Researcher: The target is an RNase II-type exonuclease C-terminal S1 domain-containing protein from Rhodanobacter thiooxydans, possibly just one domain of it: MLAPRVGEVFNGAIVEVGHDDPGKGTVIVRDPAVEASVSGAASLPLGADVRVSLVEADPVRRVTRFALAG

The starting binder is an antibody Fv: VH: EVKLVESGGGLVKPGGSLKLSCAASGFTSNRFGMSWIRQTPEKRLEWVATIFGTRGYTYYPDSVKGRFTISKDNARNTLYLQMSSLRSGDTALYYCTREVFGEGYMDVWGQGTTVTVSS VL: DVLMTQTPLSLPVSLGDQASISCRSSQSLDEFFVDNYLEWYLQKPGQSPKLLIYKVSNRASGVPDRFSGSGSGTDFTLKISRVEAEDLGVYYCFQASLTFRTFGSGTKLEIK

The predicted pose of the binder on its target:
Amino acid sequence: MLAPRVGEVFNGAIVEVGHDDPGKGTVIVRDPAVEASVSGAASLPLGADVRVSLVEADPVRRVTRFALAG
Amino acid sequence: EVKLVESGGGLVKPGGSLKLSCAASGFTSNRFGMSWIRQTPEKRLEWVATIFGTRGYTYYPDSVKGRFTISKDNARNTLYLQMSSLRSGDTALYYCTREVFGEGYMDVWGQGTTVTVSS
Amino acid sequence: DVLMTQTPLSLPVSLGDQASISCRSSQSLDEFFVDNYLEWYLQKPGQSPKLLIYKVSNRASGVPDRFSGSGSGTDFTLKISRVEAEDLGVYYCFQASLTFRTFGSGTKLEIK
């Protein structure tokens, strides 16, 4: 039920950071509870509470992506 | 009916280990977070551990980090707390709780199991 | 980490009084989270804690409307418009994030 919420900001936590690209990783979003890809401008703060914006949600293509939000 | 029942508490010496269990019934969805909360003899409530997410991400306060491990057996619908290097300050009533998905609050609490760390 | 300070620690009342309990966070919750995950729990004697209020002002299912929560930033309040005997016990405020959780020290509501 995320597709209509593209552009919204959510509370999340960074749970994984890419080995080769510290600006990419995995976020857990609390409300709704979603585990998905996330990207940032520099490096993601592993283990931190963050705010993230939903930038893409397509259940047909099975794509859900977030970006760090200020 | 959702129900949580803790067990495994007891008396243990400082430096010892103990494993707590929390049997869950009435729900099988892993859309919930699960936590251990303890209540000290002074009646303070202290968060101890949380397991959340499909891959079972875990979080702990500094006071227990490295000594306690939360885990979950989905097949048995049971939450565990492995405690090691126990100290007198770990003496408490240990509650198991369920955190409601998306809302982030603890809607179900068990009755608790008592851990006493004493020489 | 967010620390939660409750006042008063003890609140003696007569039945039918209005009661007000305060909770202050060490950091502004509005600046830190999209939604404020500030909650209130009641622990009656001999029982496990039970949720009263979540996200500052939402009453949990079955909680009477004499309980109300309010606040923002660093200052949060639980009010009971008319205290009944079933309301006696210890009230805890609680802040949760995904990675950390903190209880207040508790406020004991008791008959004077």
């Amino acid at each position: 039920m995320l597709a209509p919420r593209v552009g919204e900001v959510f509370n999340g936590a960074i749970v994984e950071v890419g080995h080769d690209d510290p600006g990419k990783g995995t976020v857990i979003v609390r409300d709704p509870a979603v585990e998905a890809s996330v990207s940032g401008a520099a490096s993601l703060p592993l283990g931190a509470d963050v705010r993230v914006s939903l930038v893409e949600a397509d259940p047909v293509r099975r794509v859900t992506r977030f970006a760090l939000a200020g | 009916e959702v129900k949580l029942v803790e067990s495994g508490g007891g008396l243990v010496k400082p430096g010892g280990s103990l494993k707590l269990s929390c049997a869950a019934s009435g729900f099988t969805s892993n859309r919930f977070g699960m936590s251990w909360i303890r209540q000290t003899p002074e009646k303070r409530l202290e968060w101890v551990a949380t397991i959340f997410g499909t891959r079972g991400y875990t979080y702990y306060p500094d006071s227990v980090k490295g000594r306690f491990t939360i885990s979950k057996d989905n097949a048995r619908n049971t939450l565990y707390l492995q405690m090691s290097s126990l100290r007198s300050g770990d003496t408490a009533l240990y509650y198991c709780t369920r955190e409601v998905f998306g809302e982030g609050y603890m809607d179900v609490w068990g009755q608790g199991t008592t851990v006493t760390v004493s020489s | 980490d967010v620390l939660m300070t409750q006042t008063p620690l003890s609140l003696p009342v007569s039945l039918g009084d209005q009661a007000s309990i305060s909770c202050r966070s060490s950091q502004s919750l509005d600046e830190f989270f999209v939604d404020n995950y500030l909650e209130w729990y009641l622990q009656k004697p001999g029982q496990s804690p039970k949720l009263l209020i979540y996200k500052v002002s939402n009453r949990a299912s079955g909680v009477p409307d004499r309980f109300s929560g309010s606040g923002s930033g660093t200052d949060f309040t639980l009010k009971i418009s008319r205290v009944e005997a079933e309301d006696l016990g210890v009230y805890y405020c609680f802040q949760a994030s995904l990675t950390f959780r903190t209880f207040g020290s508790g406020t004991k509501l008791e008959i004077k």

How does it sit?

Modeller: All structures and binding changes here are computed predictions, not laboratory measurements. Numbering is sequential along each chain. Heavy CDR-H2 lies against target V15, E16, I28 and E35. CDR-H3 and light CDR-L1, L2 and L3 gather around the target loop carrying R30 and D31, where heavy E99 pairs with R30 and light K55 with D31. The light chain also reaches the target strands at N11 and D49.

Researcher: Can I order light D35->S with light T99->I without worrying about losing binding?

Modeller: No, predicted binding drops. Light D35 sits near the like-charged target D31, so serine might relieve repulsion, but isoleucine lacks the hydroxyl with which light T99 can hydrogen-bond to target D49. The mutant has no reliable placement, so that loss is only a suspected cause.

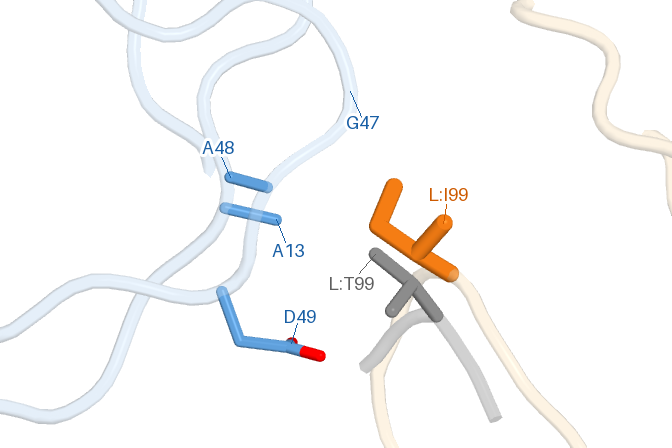
Light T99->I near target A13, G47, A48 and D49, with the old side chain gray, the new one orange and target residues blue. The close-ups each come from a single predicted structure, whose polar contacts are dashed; only those that persist from model to model count as bonds in the text.

Researcher: Where does heavy G53->T with light S97->F stand relative to the running best?

Modeller: Level with it in the prediction. Heavy G53 only grazes target I28 and E35, and threonine finds no lasting contact. Light F97 rests against target D49 instead of hydrogen-bonding to it. Heavy F101 gains packing on target R30 while heavy G104 loses its backbone bond there, so such shifts may cancel. The starting design stays.

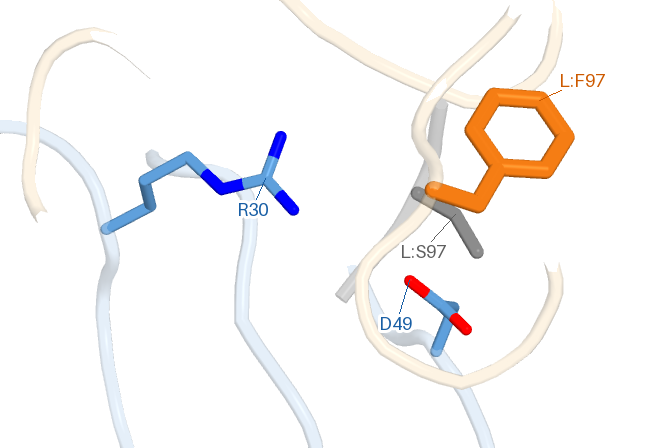
Light S97->F beside target R30 and D49.

Researcher: Does binding get worse or better with heavy F52->P and light S97->L?

Modeller: Worse, the prediction says, and the new contacts are uncertain. Heavy F52 lies against target I28; proline removes that ring and constrains the backbone. Since the previous mutant tolerates a greasy residue at light 97, I suspect the proline more, though neither mutation appears alone.

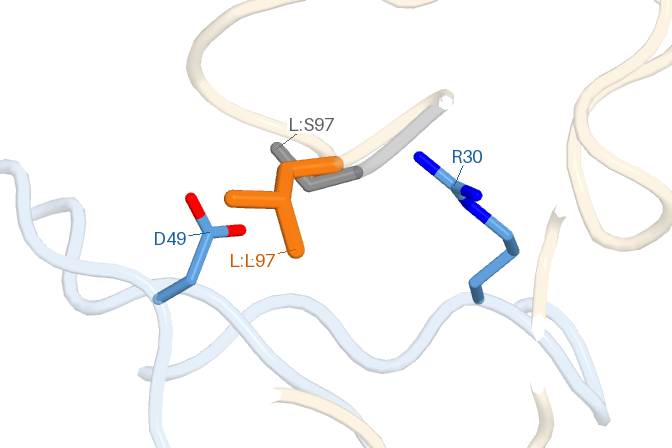
Light S97->L beside target R30 and D49.

Researcher: Would heavy R55->L with light A96->D strengthen the grip?

Modeller: No, the modelled grip weakens. Leucine cannot keep heavy R55's salt bridge to target E16. Light A96 bonds to target R30 through its backbone, and an aspartate there might suit the arginine but could also repel acids nearby. With no dependable pose, the effects cannot be separated.

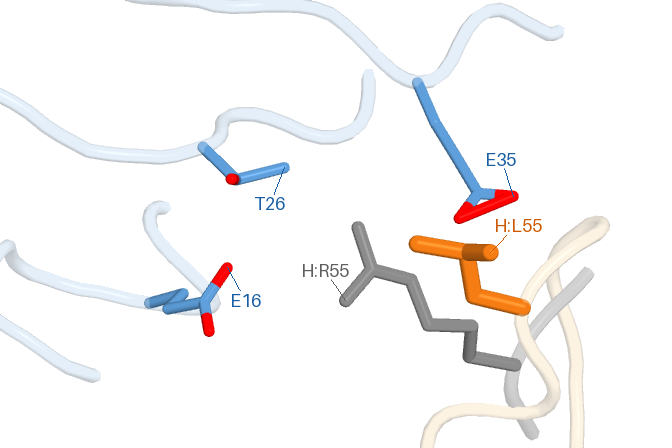
Heavy R55->L near target E16, T26 and E35.

Researcher: Would one anticipate heavy F101->E binding less well than the running best?

Modeller: No, comparable binding is anticipated. The ring leans on target A33, which glutamate hardly reaches, and heavy E103 now lies near the like-charged target D31. That small hydrophobic contact apparently contributes little in this design. The mutation is not kept.

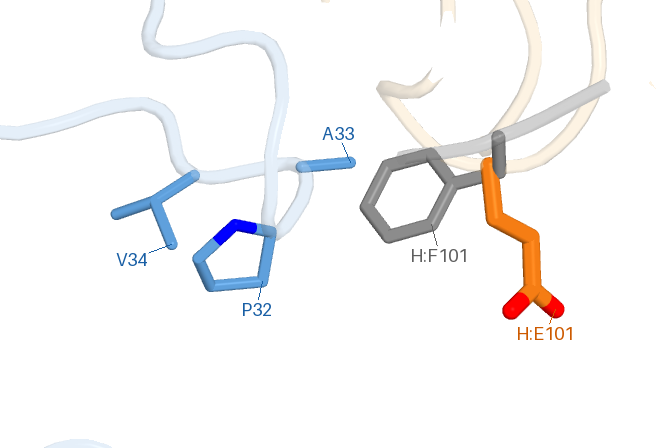
Heavy F101->E near target P32, A33 and V34.

Researcher: Is heavy G104->R with light Y37->Q safe to order?

Modeller: No, binding is expected to fall, and no trustworthy pose emerges. Heavy G104 makes a backbone hydrogen bond to target R30, where another arginine could bring crowding and repulsion. Light Y37 lies along R30 and hydrogen-bonds to target D31; glutamine has no ring to offer.

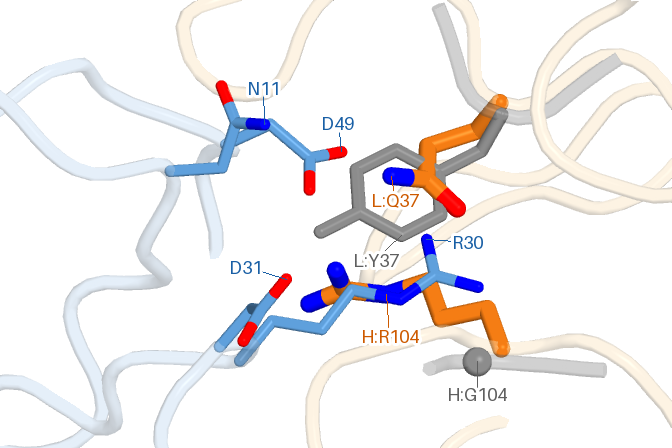
Heavy G104->R and light Y37->Q laid onto the earlier pose, near target N11, R30, D31 and D49.

Researcher: How does heavy G104->Y with light F33->L compare with the running best?

Modeller: It is predicted to fall behind. Leucine replaces the ring resting on target N11, and tyrosine adds bulk where heavy G104's backbone meets target R30. The placement is unresolved, but both large replacements for this glycine accompany losses, suggesting limited room.

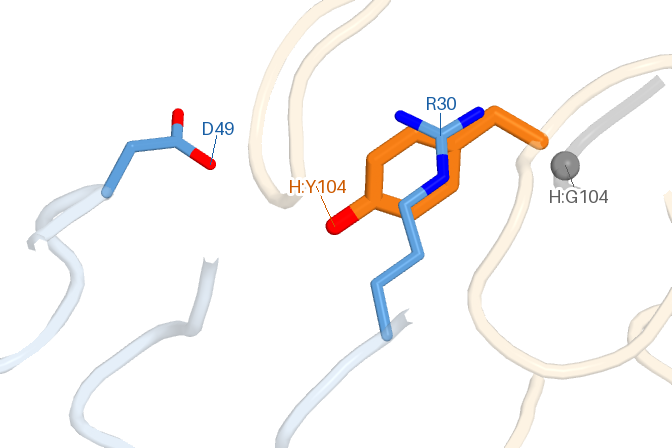
Heavy G104->Y laid onto the earlier pose, near target R30 and D49.

Researcher: Is binding better or worse with light F33->Y and light D35->L?

Modeller: Worse, as modelled, with no settled pose. Tyrosine adds a hydroxyl to the ring against target N11, and leucine removes the acid near target D31. Neither mutant lacking light D35 benefits, so its apparent repulsion may matter little, although accompanying mutations cloud both cases.

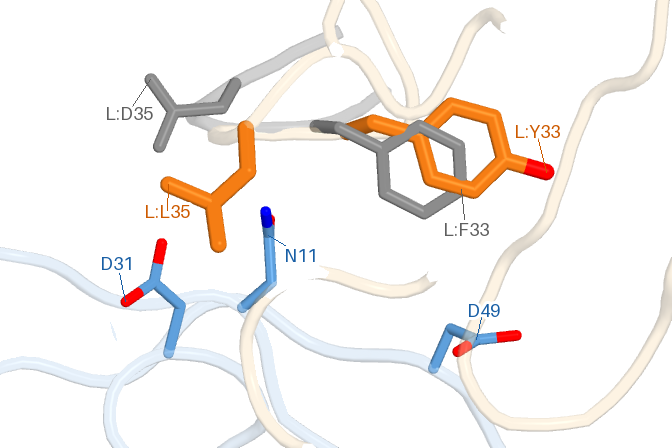
Light F33->Y and light D35->L laid onto the earlier pose, near target N11, D31 and D49.

Researcher: Would light F33->I with light A96->S tighten the hold?

Modeller: Yes, predicted binding strengthens, and this becomes the running best. Isoleucine only brushes target N11, where the ring packs, but light F32 gains a backbone hydrogen bond to N11. Light S96 adds a side-chain hydrogen bond to target R30, which alanine can bond only through its backbone. A small hydroxyl plausibly suits that arginine, but either mutation could carry the gain.

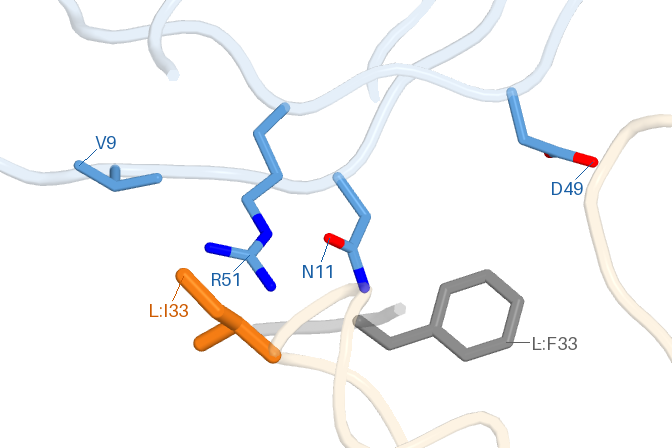
Light F33->I near target V9, N11, D49 and R51.

Researcher: Should one anticipate poorer binding from heavy F52->K with light F32->L?

Modeller: Yes, weaker binding is anticipated. Lysine replaces the ring on hydrophobic target I28 and puts positive charge near target R30. Leucine could in principle keep light F32's backbone bond to target N11, but the new arrangement is too uncertain to tell. Both mutants lacking heavy F52 do worse, hinting that its ring matters.

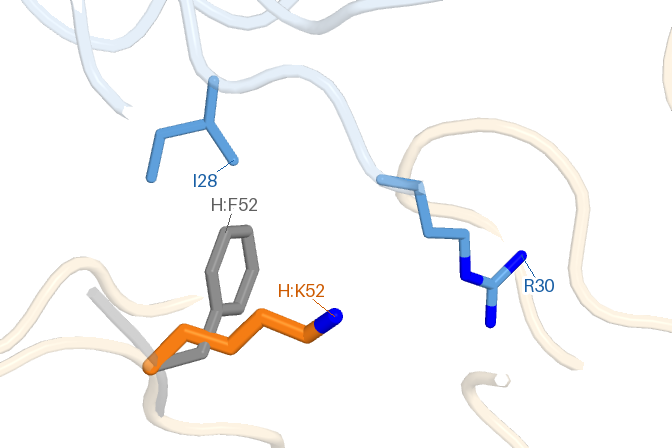
Heavy F52->K laid onto the earlier pose, near target I28 and R30.

Researcher: Can I order light I33->V with light S97->R and count on keeping binding?

Modeller: No, computed binding drops. Valine packs against target N11 and makes a backbone bond to it, where isoleucine scarcely reaches. Light R97 trades serine's hydrogen bond to target D49 for a backbone bond to target R30, and light T99 gains one to D49. These contacts do not explain the decline, though positive charge near R30 may be unwelcome.

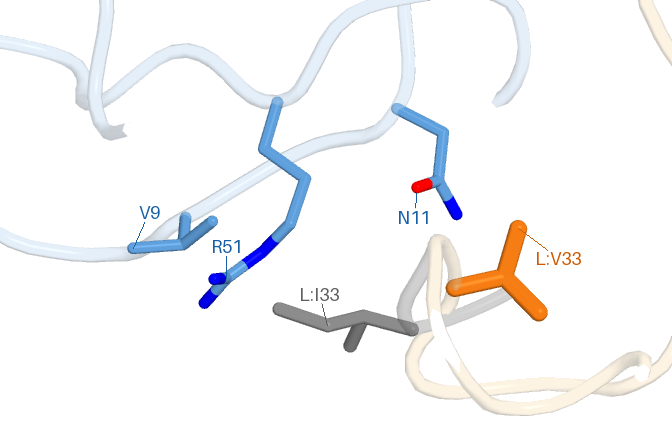
Light I33->V near target V9, N11 and R51.

Researcher: Where does heavy Y57->H with light L98->G stand?

Modeller: Far behind the running best in predicted binding, with no credible pose. Heavy Y57 covers target V15, E16, I28 and E35 and hydrogen-bonds to both glutamates. Light L98 fits against target G12, A13, I28 and R30. Histidine is shorter and glycine has no side chain, so the pair probably strips much of the central packing.

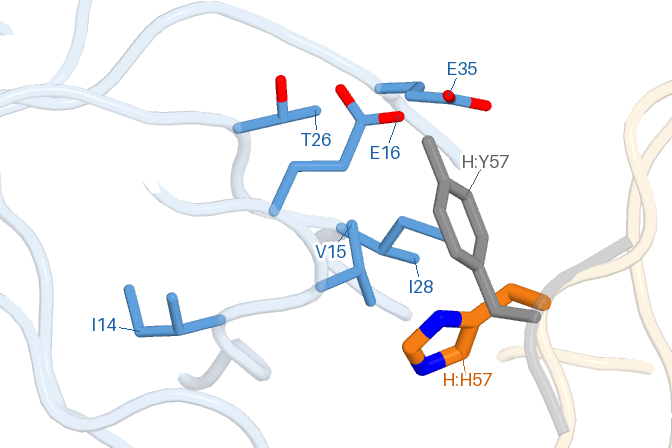
Heavy Y57->H laid onto the earlier pose, near target V15, E16, I28 and E35.

Researcher: Do heavy T54->S and heavy G102->S make binding worse or better?

Modeller: Better, by prediction, and both carry forward. Heavy S54 keeps threonine's backbone and side-chain hydrogen bonds to target E35, giving up only packing. Heavy S102 settles against target D31, which glycine merely skims, and heavy F101 gains a backbone bond to target R30. A closer CDR-H3 fit may explain the gain, though this pair alone cannot establish that.

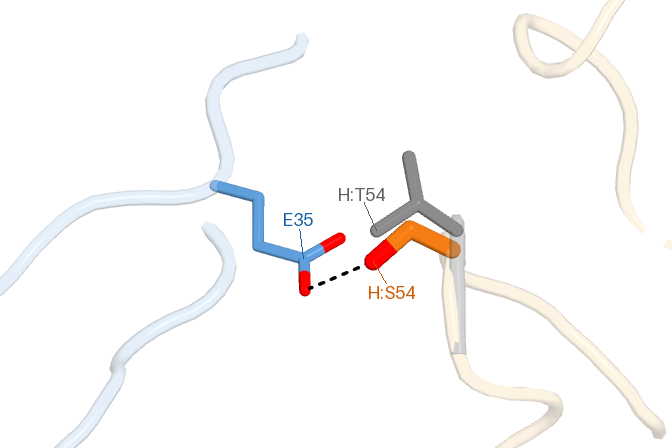
Heavy T54->S beside target E35.

Researcher: Would heavy Y59->W strengthen the grip on the target?

Modeller: Yes, the modelled grip strengthens, making this the running best. Tyrosine only skirts target A13, I14, V15 and G47, whereas tryptophan packs against V15. Heavy Y57 loses its hydrogen bond to target E35 and heavy F101 leaves target A33, so covering the hydrophobic valine with a larger ring apparently outweighs both.

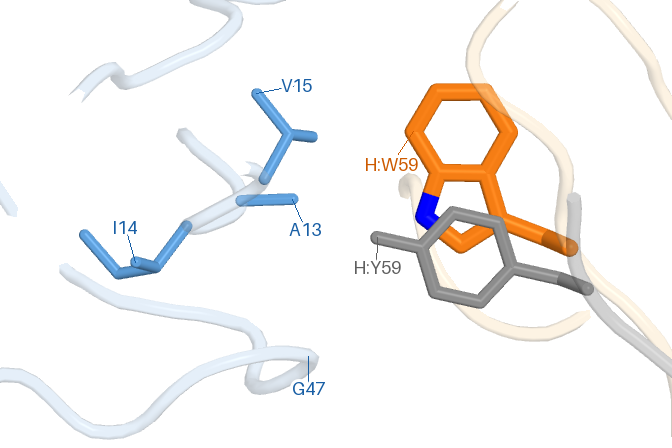
Heavy Y59->W near target A13, I14, V15 and G47.

Researcher: On this background, would one anticipate heavy F101->E binding less well?

Modeller: Yes, weaker binding is anticipated here. Heavy F101 now packs on target I28 and bonds to target R30 through its backbone; glutamate loses both and rests on target A33. Heavy S102 leaves target D31 for a hydrogen bond to A33's backbone, and heavy Y57 regains its bond to target E35. A mutation that is neutral in the starting design seems costly once the ring has a larger role.

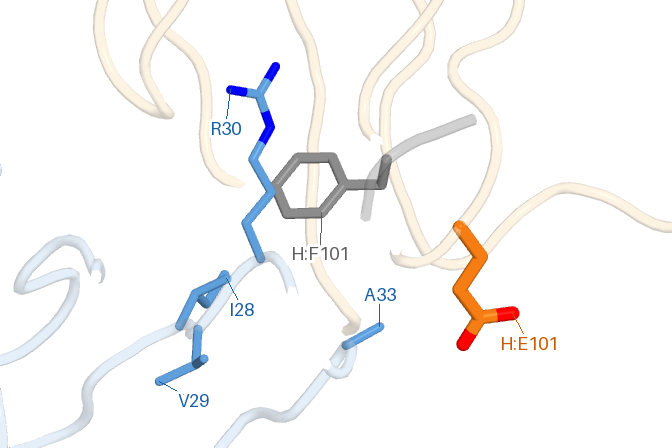
Heavy F101->E near target I28, V29, R30 and A33.

Researcher: Can I order heavy F101->E together with heavy S102->G without risking binding?

Modeller: No, predicted binding falls far below the running best. The contacts with target I28, R30 and D31 fade, leaving both residues in only glancing touch with the loop. Heavy F52 gains packing on R30 and heavy Y57 bonds to target E35, apparently without compensating. The loss exceeds that of F101->E alone, so heavy S102 helps, at least beside glutamate.

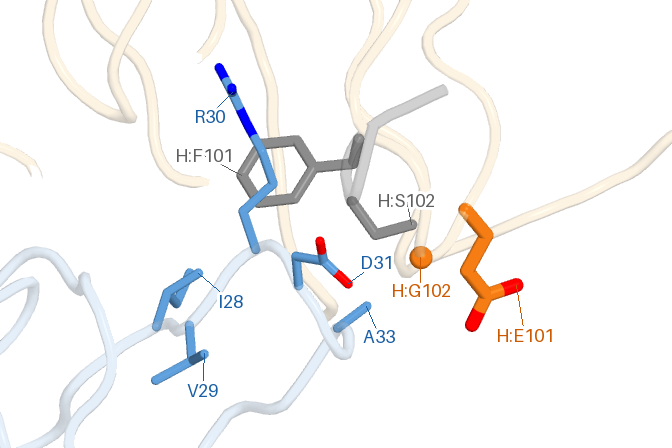
Heavy F101->E and heavy S102->G near target I28, R30, D31 and A33.

Researcher: Which design is best overall?

Modeller: The one carrying light F33->I and A96->S with heavy T54->S, G102->S and Y59->W. Its predicted binding is far better than the start's, with moderate confidence in the interface. Its sequence is: VH: EVKLVESGGGLVKPGGSLKLSCAASGFTSNRFGMSWIRQTPEKRLEWVATIFGSRGYTWYPDSVKGRFTISKDNARNTLYLQMSSLRSGDTALYYCTREVFSEGYMDVWGQGTTVTVSS VL: DVLMTQTPLSLPVSLGDQASISCRSSQSLDEFIVDNYLEWYLQKPGQSPKLLIYKVSNRASGVPDRFSGSGSGTDFTLKISRVEAEDLGVYYCFQSSLTFRTFGSGTKLEIK

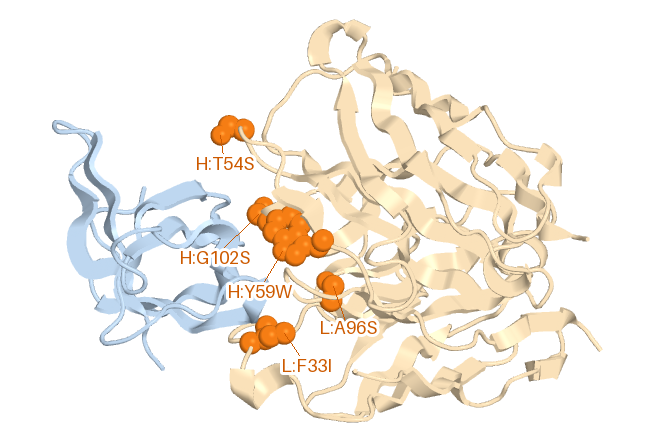
The whole final complex, with the target pale blue, the binder pale orange and side chains that differ from the start as orange spheres.

Researcher: What does this target want from a binder?

Modeller: The predictions favor hydrophobic cover over target A13, V15 and I28, supplied by rings at heavy 52, 57, 59 and 101 and leucine at light 98. The clearest single-mutation evidence supports tryptophan at heavy 59 and, in the improved design, phenylalanine at heavy 101.

Around that patch, they favor complementary charges: heavy E99 for target R30, heavy R55 for target E16 and light K55 for target D31. Small hydroxyl side chains suit the polar spots, with light S96 at target R30, heavy S102 at D31, heavy S54 at E35, and light S97 and T99 at D49.

They disfavor shrinking heavy Y57 and light L98 together, and putting an acid at heavy 101 once its ring meets target I28. More tentatively, since the evidence comes from paired mutations, they argue against removing the ring at heavy 52, adding bulk at heavy 104 or placing more positive charge beside target R30.